# Design review: an antibody Fv against a helix-turn-helix protein

Target, a helix-turn-helix protein from Alphaproteobacteria (possibly one domain of it): MKPKRSKMTIPDPLLGLLSRMGSDLSAARRAQAITQDDMAGRLNVARRTLIRMERGDPTVSLGAYATAAWVLGLEERFLSGFHPGTEEGREARLALPKRVRQPAADLDF

Starting Fv: VH: QVQLQQSGAELAKPGASVNLSCKASGYDFTRFDMHWVKQRPGQGLEWIGYILPGLGYSSYNQQFKDKATLTADKSSSTAYMQLSRLTYEDSSVYYCARGLKVGGLFIQTLAVWGTGTTVTVSS VL: DVLMTQIPLSLPVSLGDQASISCRSSQNLANVYGDSLLEWYLQKPGQSPKLLIYKASNRFSGVPDRFSGSGSGTDFTLKISRVEAEDLGVYYCFQSLQLPYTFGSGTKLEIK

Here is the predicted structure of the unmutated complex.
Amino acid sequence: MKPKRSKMTIPDPLLGLLSRMGSDLSAARRAQAITQDDMAGRLNVARRTLIRMERGDPTVSLGAYATAAWVLGLEERFLSGFHPGTEEGREARLALPKRVRQPAADLDF
Amino acid sequence: QVQLQQSGAELAKPGASVNLSCKASGYDFTRFDMHWVKQRPGQGLEWIGYILPGLGYSSYNQQFKDKATLTADKSSSTAYMQLSRLTYEDSSVYYCARGLKVGGLFIQTLAVWGTGTTVTVSS
Amino acid sequence: DVLMTQIPLSLPVSLGDQASISCRSSQNLANVYGDSLLEWYLQKPGQSPKLLIYKASNRFSGVPDRFSGSGSGTDFTLKISRVEAEDLGVYYCFQSLQLPYTFGSGTKLEIK
């Protein structure tokens, strides 16, 4: 009697957002005239893995998505989701120093 | 200033190999595709392929995949093209060229060109 | 492969003339954002090519405003409003949408 094994639980609204992220990855790749084979080669992944990424497959590693963003020049925008990027976010930055050293992101308020 | 300095002229015999270099300065060598272009004397331009130095990935025009090998050395910011099994048709000027970043996007526009390396294949 | 056809192959001009060079591609060069990935280069005698126009109509930094690019899809034009001696050389169109990337055959702009 083995426990039912891991199936990633993803809220339904997030599945839609991930699908859109995958479509946006595809659009950005095509805008830079990079084929699926070429991008897969750049990432050192199988072509089928890239196809899954362009569908927003959450089981593909974060590293693969981040590297794709880097190839496209989008890594800072892709990775900034936790960064408080406005003057209104300055108070959130002040909460950060209570728990950790001042990270480089503190300078971005 | 962004600059691409290419190695000097090469004289080689049929059947030999040569290694051409393209030293980059003034930008992050790892982020831009480095392209190579062939120009035969008095003739037009042919695209050979590119290398992305940050990932070590190369892509080739099919016509050149058995002729050219693209490599890069990140520590010296230098891209290389080896031409193998030289024939008289390989006598040409070879250029390296860097892509363009505009509006945050990398496009394969050949924005900066190297000085060119002349390869002469003769007996 | 995308075939790039340039017309004319030779364009004799007098200094101060307008010049017009045509480039036609065998396939549509628009990407998903609607940008035509078509470039124009000038190669002066004894020099490396230099970028003039990218994405069909955008002048590269330092390129004089007498150069203009137009067109979309498969038909593109480079115009020079007043030819100067420094404009003489061979003009190439280039498509960067589809591998392998391809050049046009060139148009020689020369005095006469």

The site is mostly helical, spanning target Arg30 to Arg42 and Thr67 to Glu75, with Ala33 and Gly73 in loops. In the starting design, heavy CDR-H1 and CDR-H2 cover target Asp38, Arg42 and Trp70. CDR-H3 reaches Gln32, Leu72 and Gly73, while light CDR-L1 lies against Arg30 and Ala31. Numbering is sequential along each chain and follows no antibody scheme.

All structures and outcomes here are model predictions, and experiments might show different binding effects.

## 1. Heavy G99T / light Y33R

With heavy G99T and light Y33R, predicted affinity is higher than for the starting design, and this candidate becomes the running best. Heavy position 99, in CDR-H3, makes no steady target contact as either Gly or Thr. Light Arg33, in CDR-L1, rests against target Ala31 as the tyrosine did, while heavy Leu55 loses contact with target Arg42. These contacts do not explain the gain, and neither edit can be credited alone.

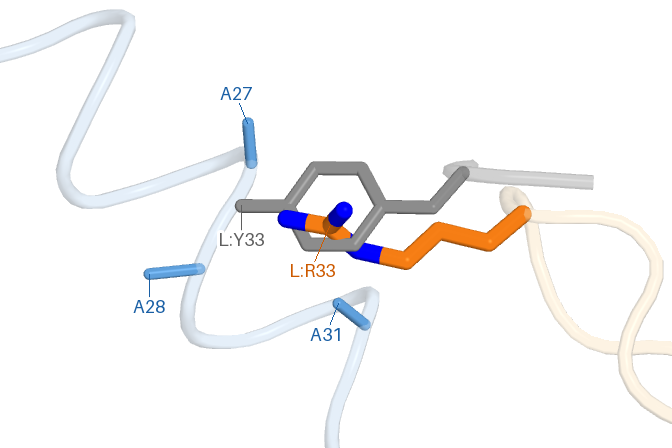
Light Y33R near target Ala27, Ala28 and Ala31, with the old side chain in gray, the new one in orange and target residues in blue. The close-ups each come from a single predicted structure, whose polar contacts are dashed; the text follows the consensus of the predictions, so the two can differ.

## 2. Heavy Y50W/L55I

Heavy Y50W/L55I ranks far lower than the running best, and no reliable pose emerges. Both positions are in CDR-H2, where heavy Tyr50 hydrogen-bonds to target Asp38 and Arg42 and heavy Leu55 sits against target Thr67 and Trp70. Tryptophan adds bulk and removes the hydroxyl, while isoleucine branches closer to the backbone. Either could spoil the fit.

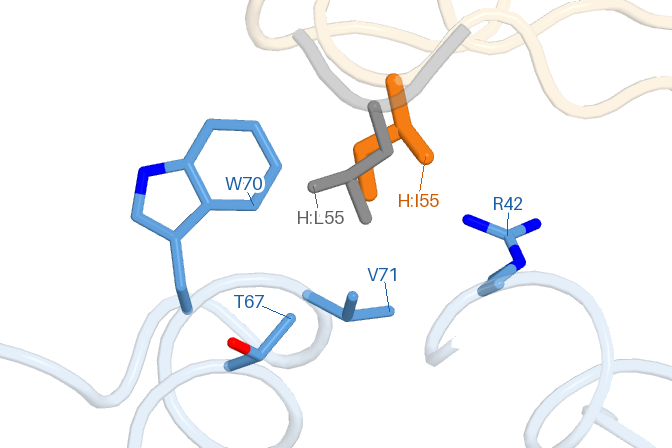
Heavy L55I beside target Arg42, Thr67, Trp70 and Val71.

## 3. Heavy R31K/Q108E

Heavy R31K/Q108E is expected to reduce affinity sharply, and the model cannot place the Fv with confidence. In the running best, heavy Arg31 of CDR-H1 forms a salt bridge with target Glu75, lies against Trp70 and hydrogen-bonds to its backbone. Lysine keeps the charge but lacks the broad guanidinium group that can serve several partners at once. Heavy Gln108 of CDR-H3 only grazes target Arg42, but a new charge there may also contribute to the loss.

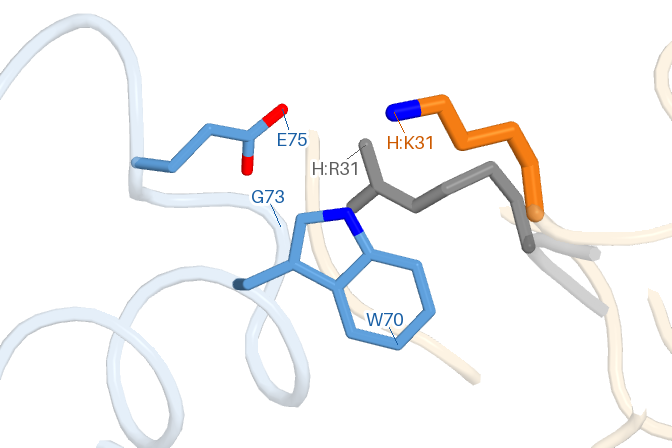
Heavy R31K, laid onto the earlier design's pose, with target Trp70, Gly73 and Glu75.

## 4. Heavy Y50D / light N31D

The candidate with heavy Y50D and light N31D ranks lower. Heavy Asp50 holds none of the tyrosine's contacts with target Asp38 and Arg42, probably because it is too short, and its charge may be unwelcome near Asp38. Light Asp31, in CDR-L1, loses the hydrogen bond that asparagine made to the target Ala31 backbone, as expected if that bond needs a side-chain donor. Light Leu99 also leaves target Asp38.

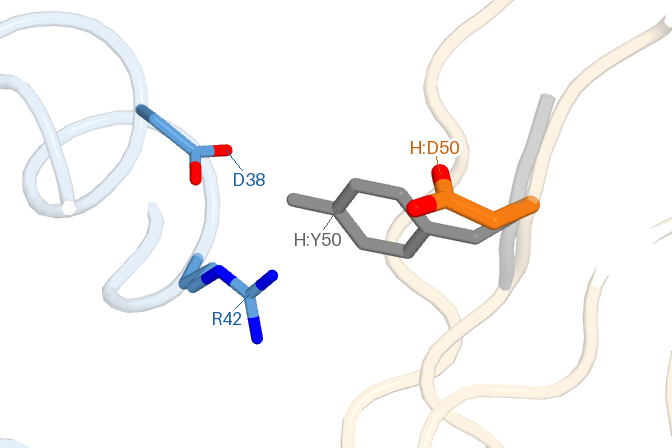
Heavy Y50D with target Asp38 and Arg42.

## 5. Heavy D33F

Predicted affinity is far lower with heavy D33F, which yields no dependable pose. Heavy Asp33, in CDR-H1, forms a salt bridge with target Arg42. Phenylalanine removes the countercharge and puts a large ring in its place. As this edit stands alone, it is direct evidence that the position matters, though lost charge and added bulk cannot be separated.

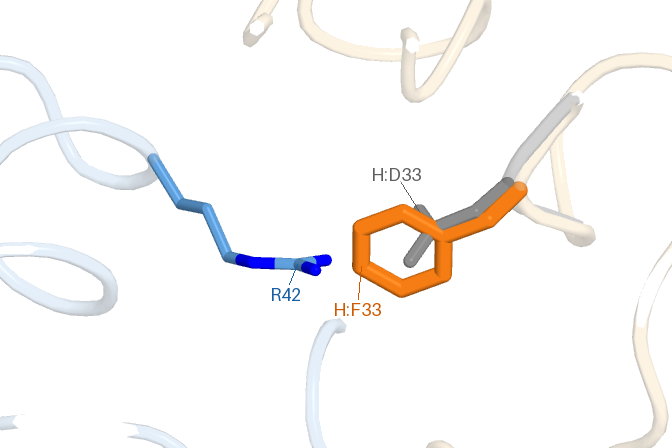
Heavy D33F, laid onto the earlier design's pose, next to target Arg42.

## 6. Heavy Y57F

Heavy Y57F leaves predicted affinity about the same and is not carried forward. This CDR-H2 ring still lies against target Gly41 and Arg42, but without the hydroxyl its hydrogen bond to Asp38 is gone. Heavy Leu55 regains target Arg42, and light Leu99 loses target Asp38. The hydroxyl appears dispensable here.

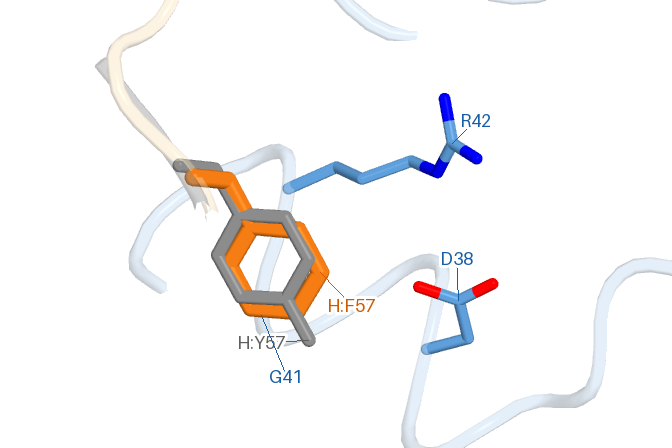
Heavy Y57F with target Asp38, Gly41 and Arg42.

## 7. Light L97R

Light L97R ranks about level with the running best, which stays in place. Leucine and arginine alike only brush target Ala33 from this CDR-L3 position, and heavy Leu105 slips off target Gln32. The new charge finds no target partner, consistent with a peripheral position.

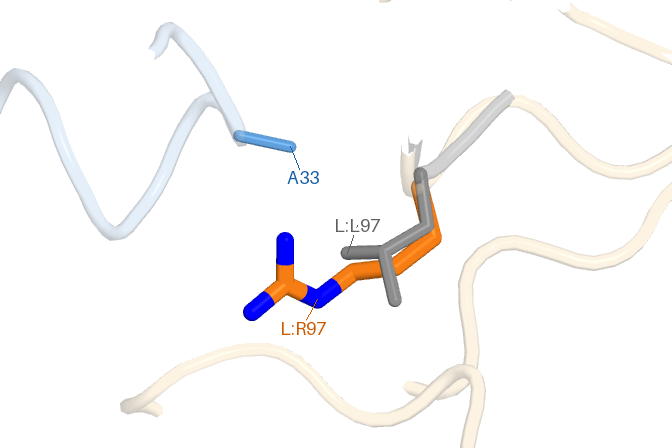
Light L97R near target Ala33.

## 8. Light N31R/V32D

Light N31R/V32D is expected to enhance affinity and becomes the running best. Light Asn31 hydrogen-bonded only to the backbone of target Ala31. The longer Arg31 bonds to the backbones of both Arg30 and Ala31, and leans on Ala31 and Ala33. Light Asp32 trades valine's nonpolar contact with target Arg30 and Ala31 for a salt bridge with Arg30. Nearby, light Leu37 gains target Ala33 while light Arg33 leaves target Ala31.

The pair plausibly suits this helix end, offering donors to its carbonyls and an acid to its arginine, but the share of each edit is unknown.

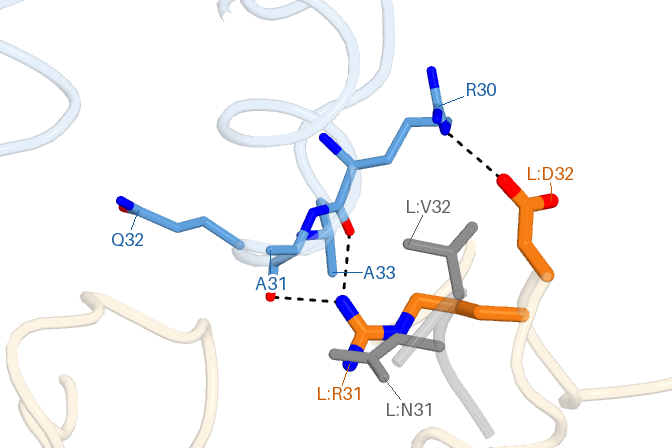
Light N31R/V32D against target Arg30, Ala31, Gln32 and Ala33.

## 9. Heavy R31P/F106W

For heavy R31P/F106W, predicted affinity is lower. Heavy Pro31 still touches target Trp70 but can supply neither the hydrogen bond to its backbone nor the salt bridge with Glu75. In CDR-H3, heavy Trp106 keeps its backbone hydrogen bond to target Gln32 and its contact with Leu72, while exchanging Gly73 for packing against Gln32. The lost polar contacts are a likely cost, although the larger ring may contribute.

Proline gives up more of arginine's chemistry than lysine does, yet this candidate falls less than candidate 3, hinting that Q108E played a part there.

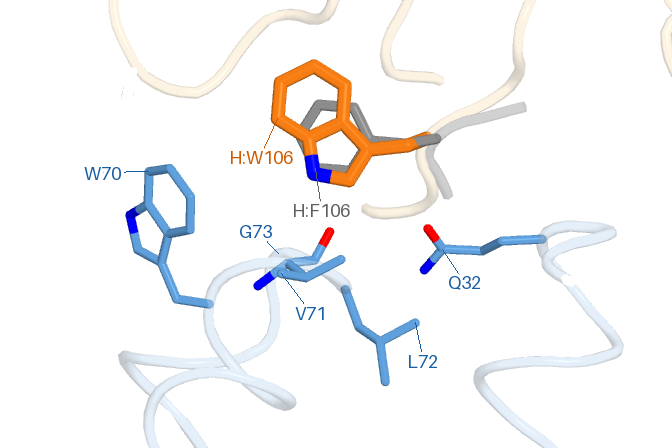
Heavy F106W among target Gln32, Trp70, Val71, Leu72 and Gly73.

## 10. Heavy Y50F/L105G

Heavy Y50F/L105G ranks far lower, and the pose shifts. Heavy Phe50 stays against target Arg42 but cannot hydrogen-bond to it or to Asp38. Heavy Gly105 gives up leucine's contact with target Gln32 and may loosen CDR-H3, since neighboring Phe106 comes away from target Leu72 and Gly73. Candidate 4 loses the same hydrogen bonds with a smaller penalty, so the missing hydroxyl is probably only part of the cause.

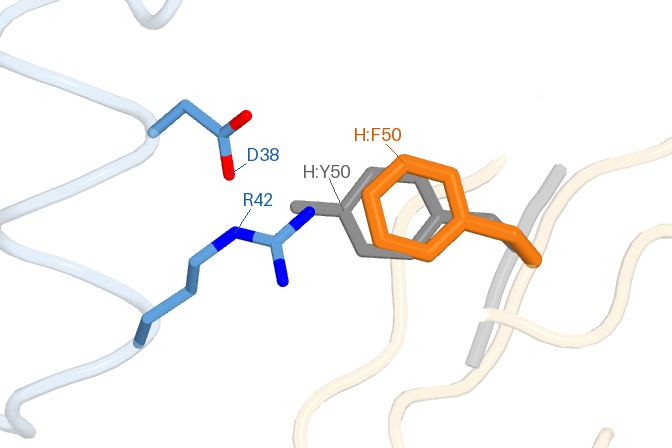
Heavy Y50F with target Asp38 and Arg42.

## 11. Light Y101R

With light Y101R, predicted affinity is higher, and the edit joins the running best. The CDR-L3 residue itself scarcely reaches target Ala33, before or after. The change appears across the Fv, where heavy Gln108 now hydrogen-bonds to the backbone of target Gln32 and rests on Ala33. The benefit therefore looks indirect, perhaps through a repositioning of CDR-H3.

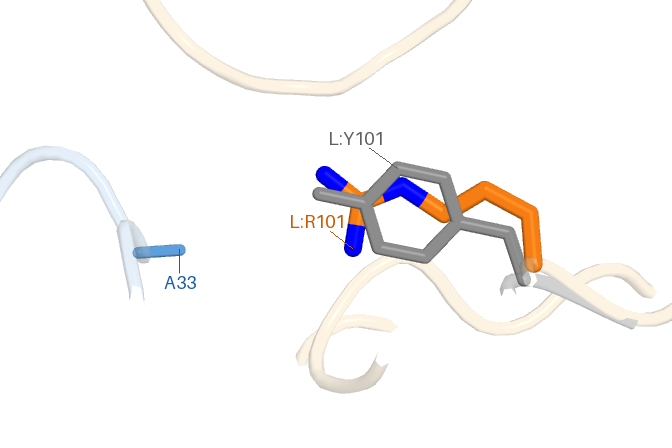
Light Y101R near target Ala33, with the old binder laid onto the new pose.

## 12. Heavy L55W

Heavy L55W is expected to reduce affinity greatly, leaving the Fv without a credible pose. Heavy Leu55 nestles among target Arg42, Thr67 and Trp70. Tryptophan is also hydrophobic, so the likely problem is that its indole is too large for the space.

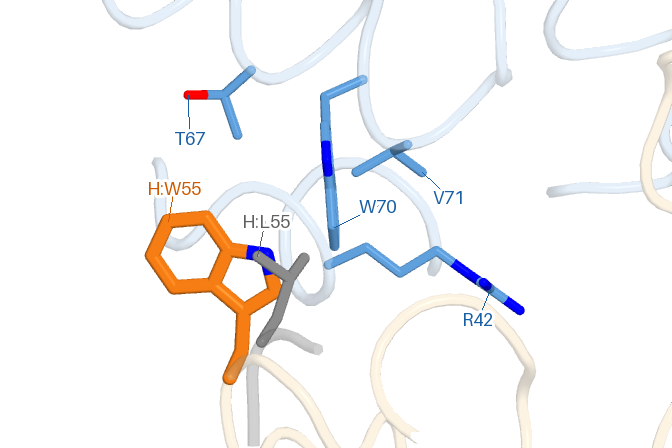
Heavy L55W among target Arg42, Thr67, Trp70 and Val71.

## 13. Heavy L52W/I107F

Heavy L52W/I107F ranks far lower, with no trustworthy pose. In the running best, heavy Leu52 of CDR-H2 contacts target Trp70, and heavy Ile107 of CDR-H3 only skims target Gln32. Both edits add aromatic bulk. Crowding against Trp70 is plausible, but so is a disturbed CDR-H3.

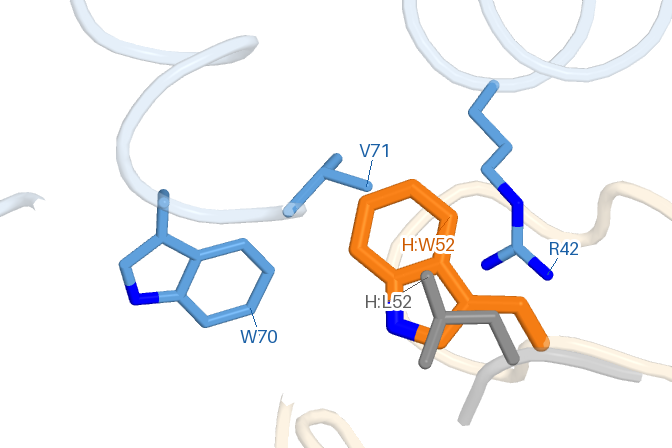
Heavy L52W beside target Arg42, Trp70 and Val71.

## 14. Heavy L55T

Predicted affinity is lower with heavy L55T. The shorter, more polar threonine loses target Thr67 and keeps only glancing contact with Arg42 and Trp70. Together with L55W, this suggests a space sized for leucine, where underfilling costs less than overfilling. The isoleucine in candidate 2 has the same volume as leucine, so shape may matter too, though Y50W clouds that comparison.

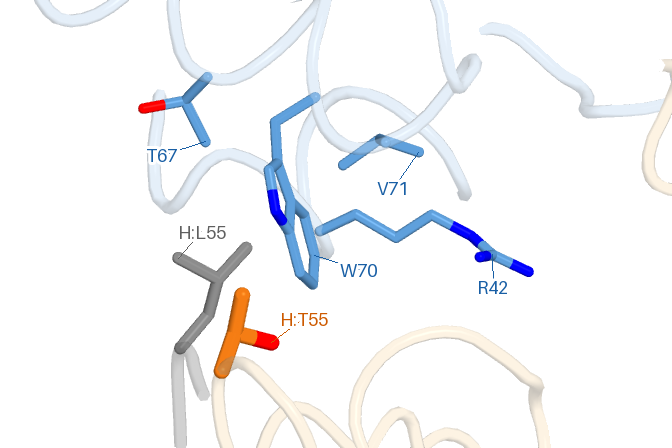
Heavy L55T among target Arg42, Thr67, Trp70 and Val71.

## 15. Light R31N/D32V

Light R31N/D32V, which undoes candidate 8, ranks lower. Light Asn31 retains only the hydrogen bond to the target Ala31 backbone, and light Val32 returns to nonpolar contact with target Arg30 and Ala31 in place of the salt bridge. Heavy Gln108 also loses its packing on target Ala33. The reversal supports the Arg31 and Asp32 pair with light Arg101 present as well.

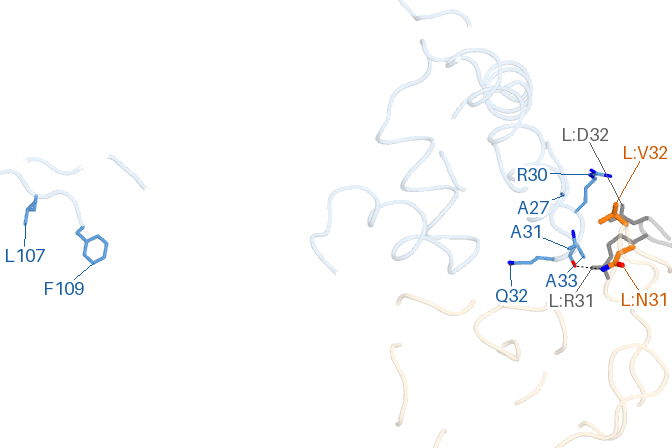
Light R31N/D32V with target Arg30, Ala31, Gln32 and Ala33.

## 16. Light L99D/R101K

Light L99D/R101K is expected to reduce affinity. Neither new CDR-L3 residue holds a steady target contact. Light Leu99 lay against target Asp38, which would tend to repel an aspartate. Heavy Gln108 also loses the hydrogen bond to the target Gln32 backbone that arrived with light Arg101. Lysine may be unable to stand in for arginine, but either edit could be responsible.

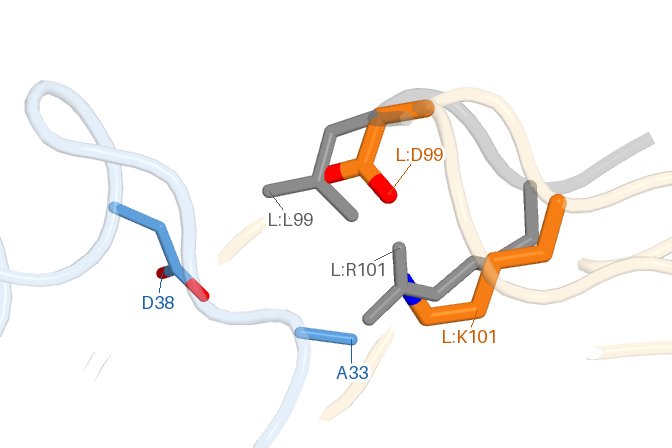
Light L99D/R101K with target Ala33 and Asp38.

## The best design

Candidate 11 is the best overall, carrying heavy G99T and light N31R/V32D/Y33R/Y101R. It ranks far higher than the starting design, and its interface is predicted with confidence.

Final Fv: VH: QVQLQQSGAELAKPGASVNLSCKASGYDFTRFDMHWVKQRPGQGLEWIGYILPGLGYSSYNQQFKDKATLTADKSSSTAYMQLSRLTYEDSSVYYCARTLKVGGLFIQTLAVWGTGTTVTVSS VL: DVLMTQIPLSLPVSLGDQASISCRSSQNLARDRGDSLLEWYLQKPGQSPKLLIYKASNRFSGVPDRFSGSGSGTDFTLKISRVEAEDLGVYYCFQSLQLPRTFGSGTKLEIK

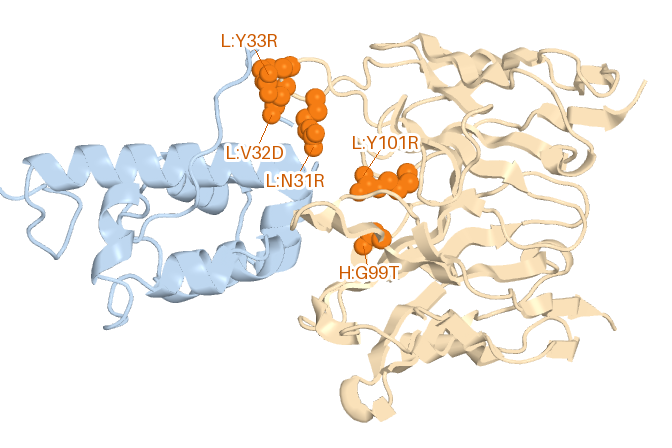
The final complex, with the target in pale blue, the binder in pale orange and side chains that differ from the start as orange spheres.

## What this target wants from a binder

The predictions favor keeping the heavy chain's starting contacts. Around target Asp38 and Arg42, that means an acid at heavy 33 and tyrosine at heavy 50, while heavy 57 accepts either tyrosine or phenylalanine. Around target Trp70, they favor leucines at heavy 52 and 55, with arginine at heavy 31 reaching Glu75. Heavy Leu105 and Phe106 cover target Gln32, Leu72 and Gly73. The evidence is firmest for heavy 33, 55 and 57, since the others change only in pairs.

The clearest modelled gains lie around target Arg30 to Ala33. This stretch favors a long hydrogen-bond donor at light 31 paired with an acid at light 32, plus arginine at light 101, which appears to help heavy Gln108 engage. Heavy Thr99 and light Arg33 are worth keeping together, though their benefit is unexplained.

The predictions argue against large aromatics at heavy 33 and 55, and against a small polar residue at heavy 55. More tentatively, they disfavor added bulk at heavy 50 and 52, glycine at heavy 105, and acids facing target Asp38 from heavy 50 or light 99.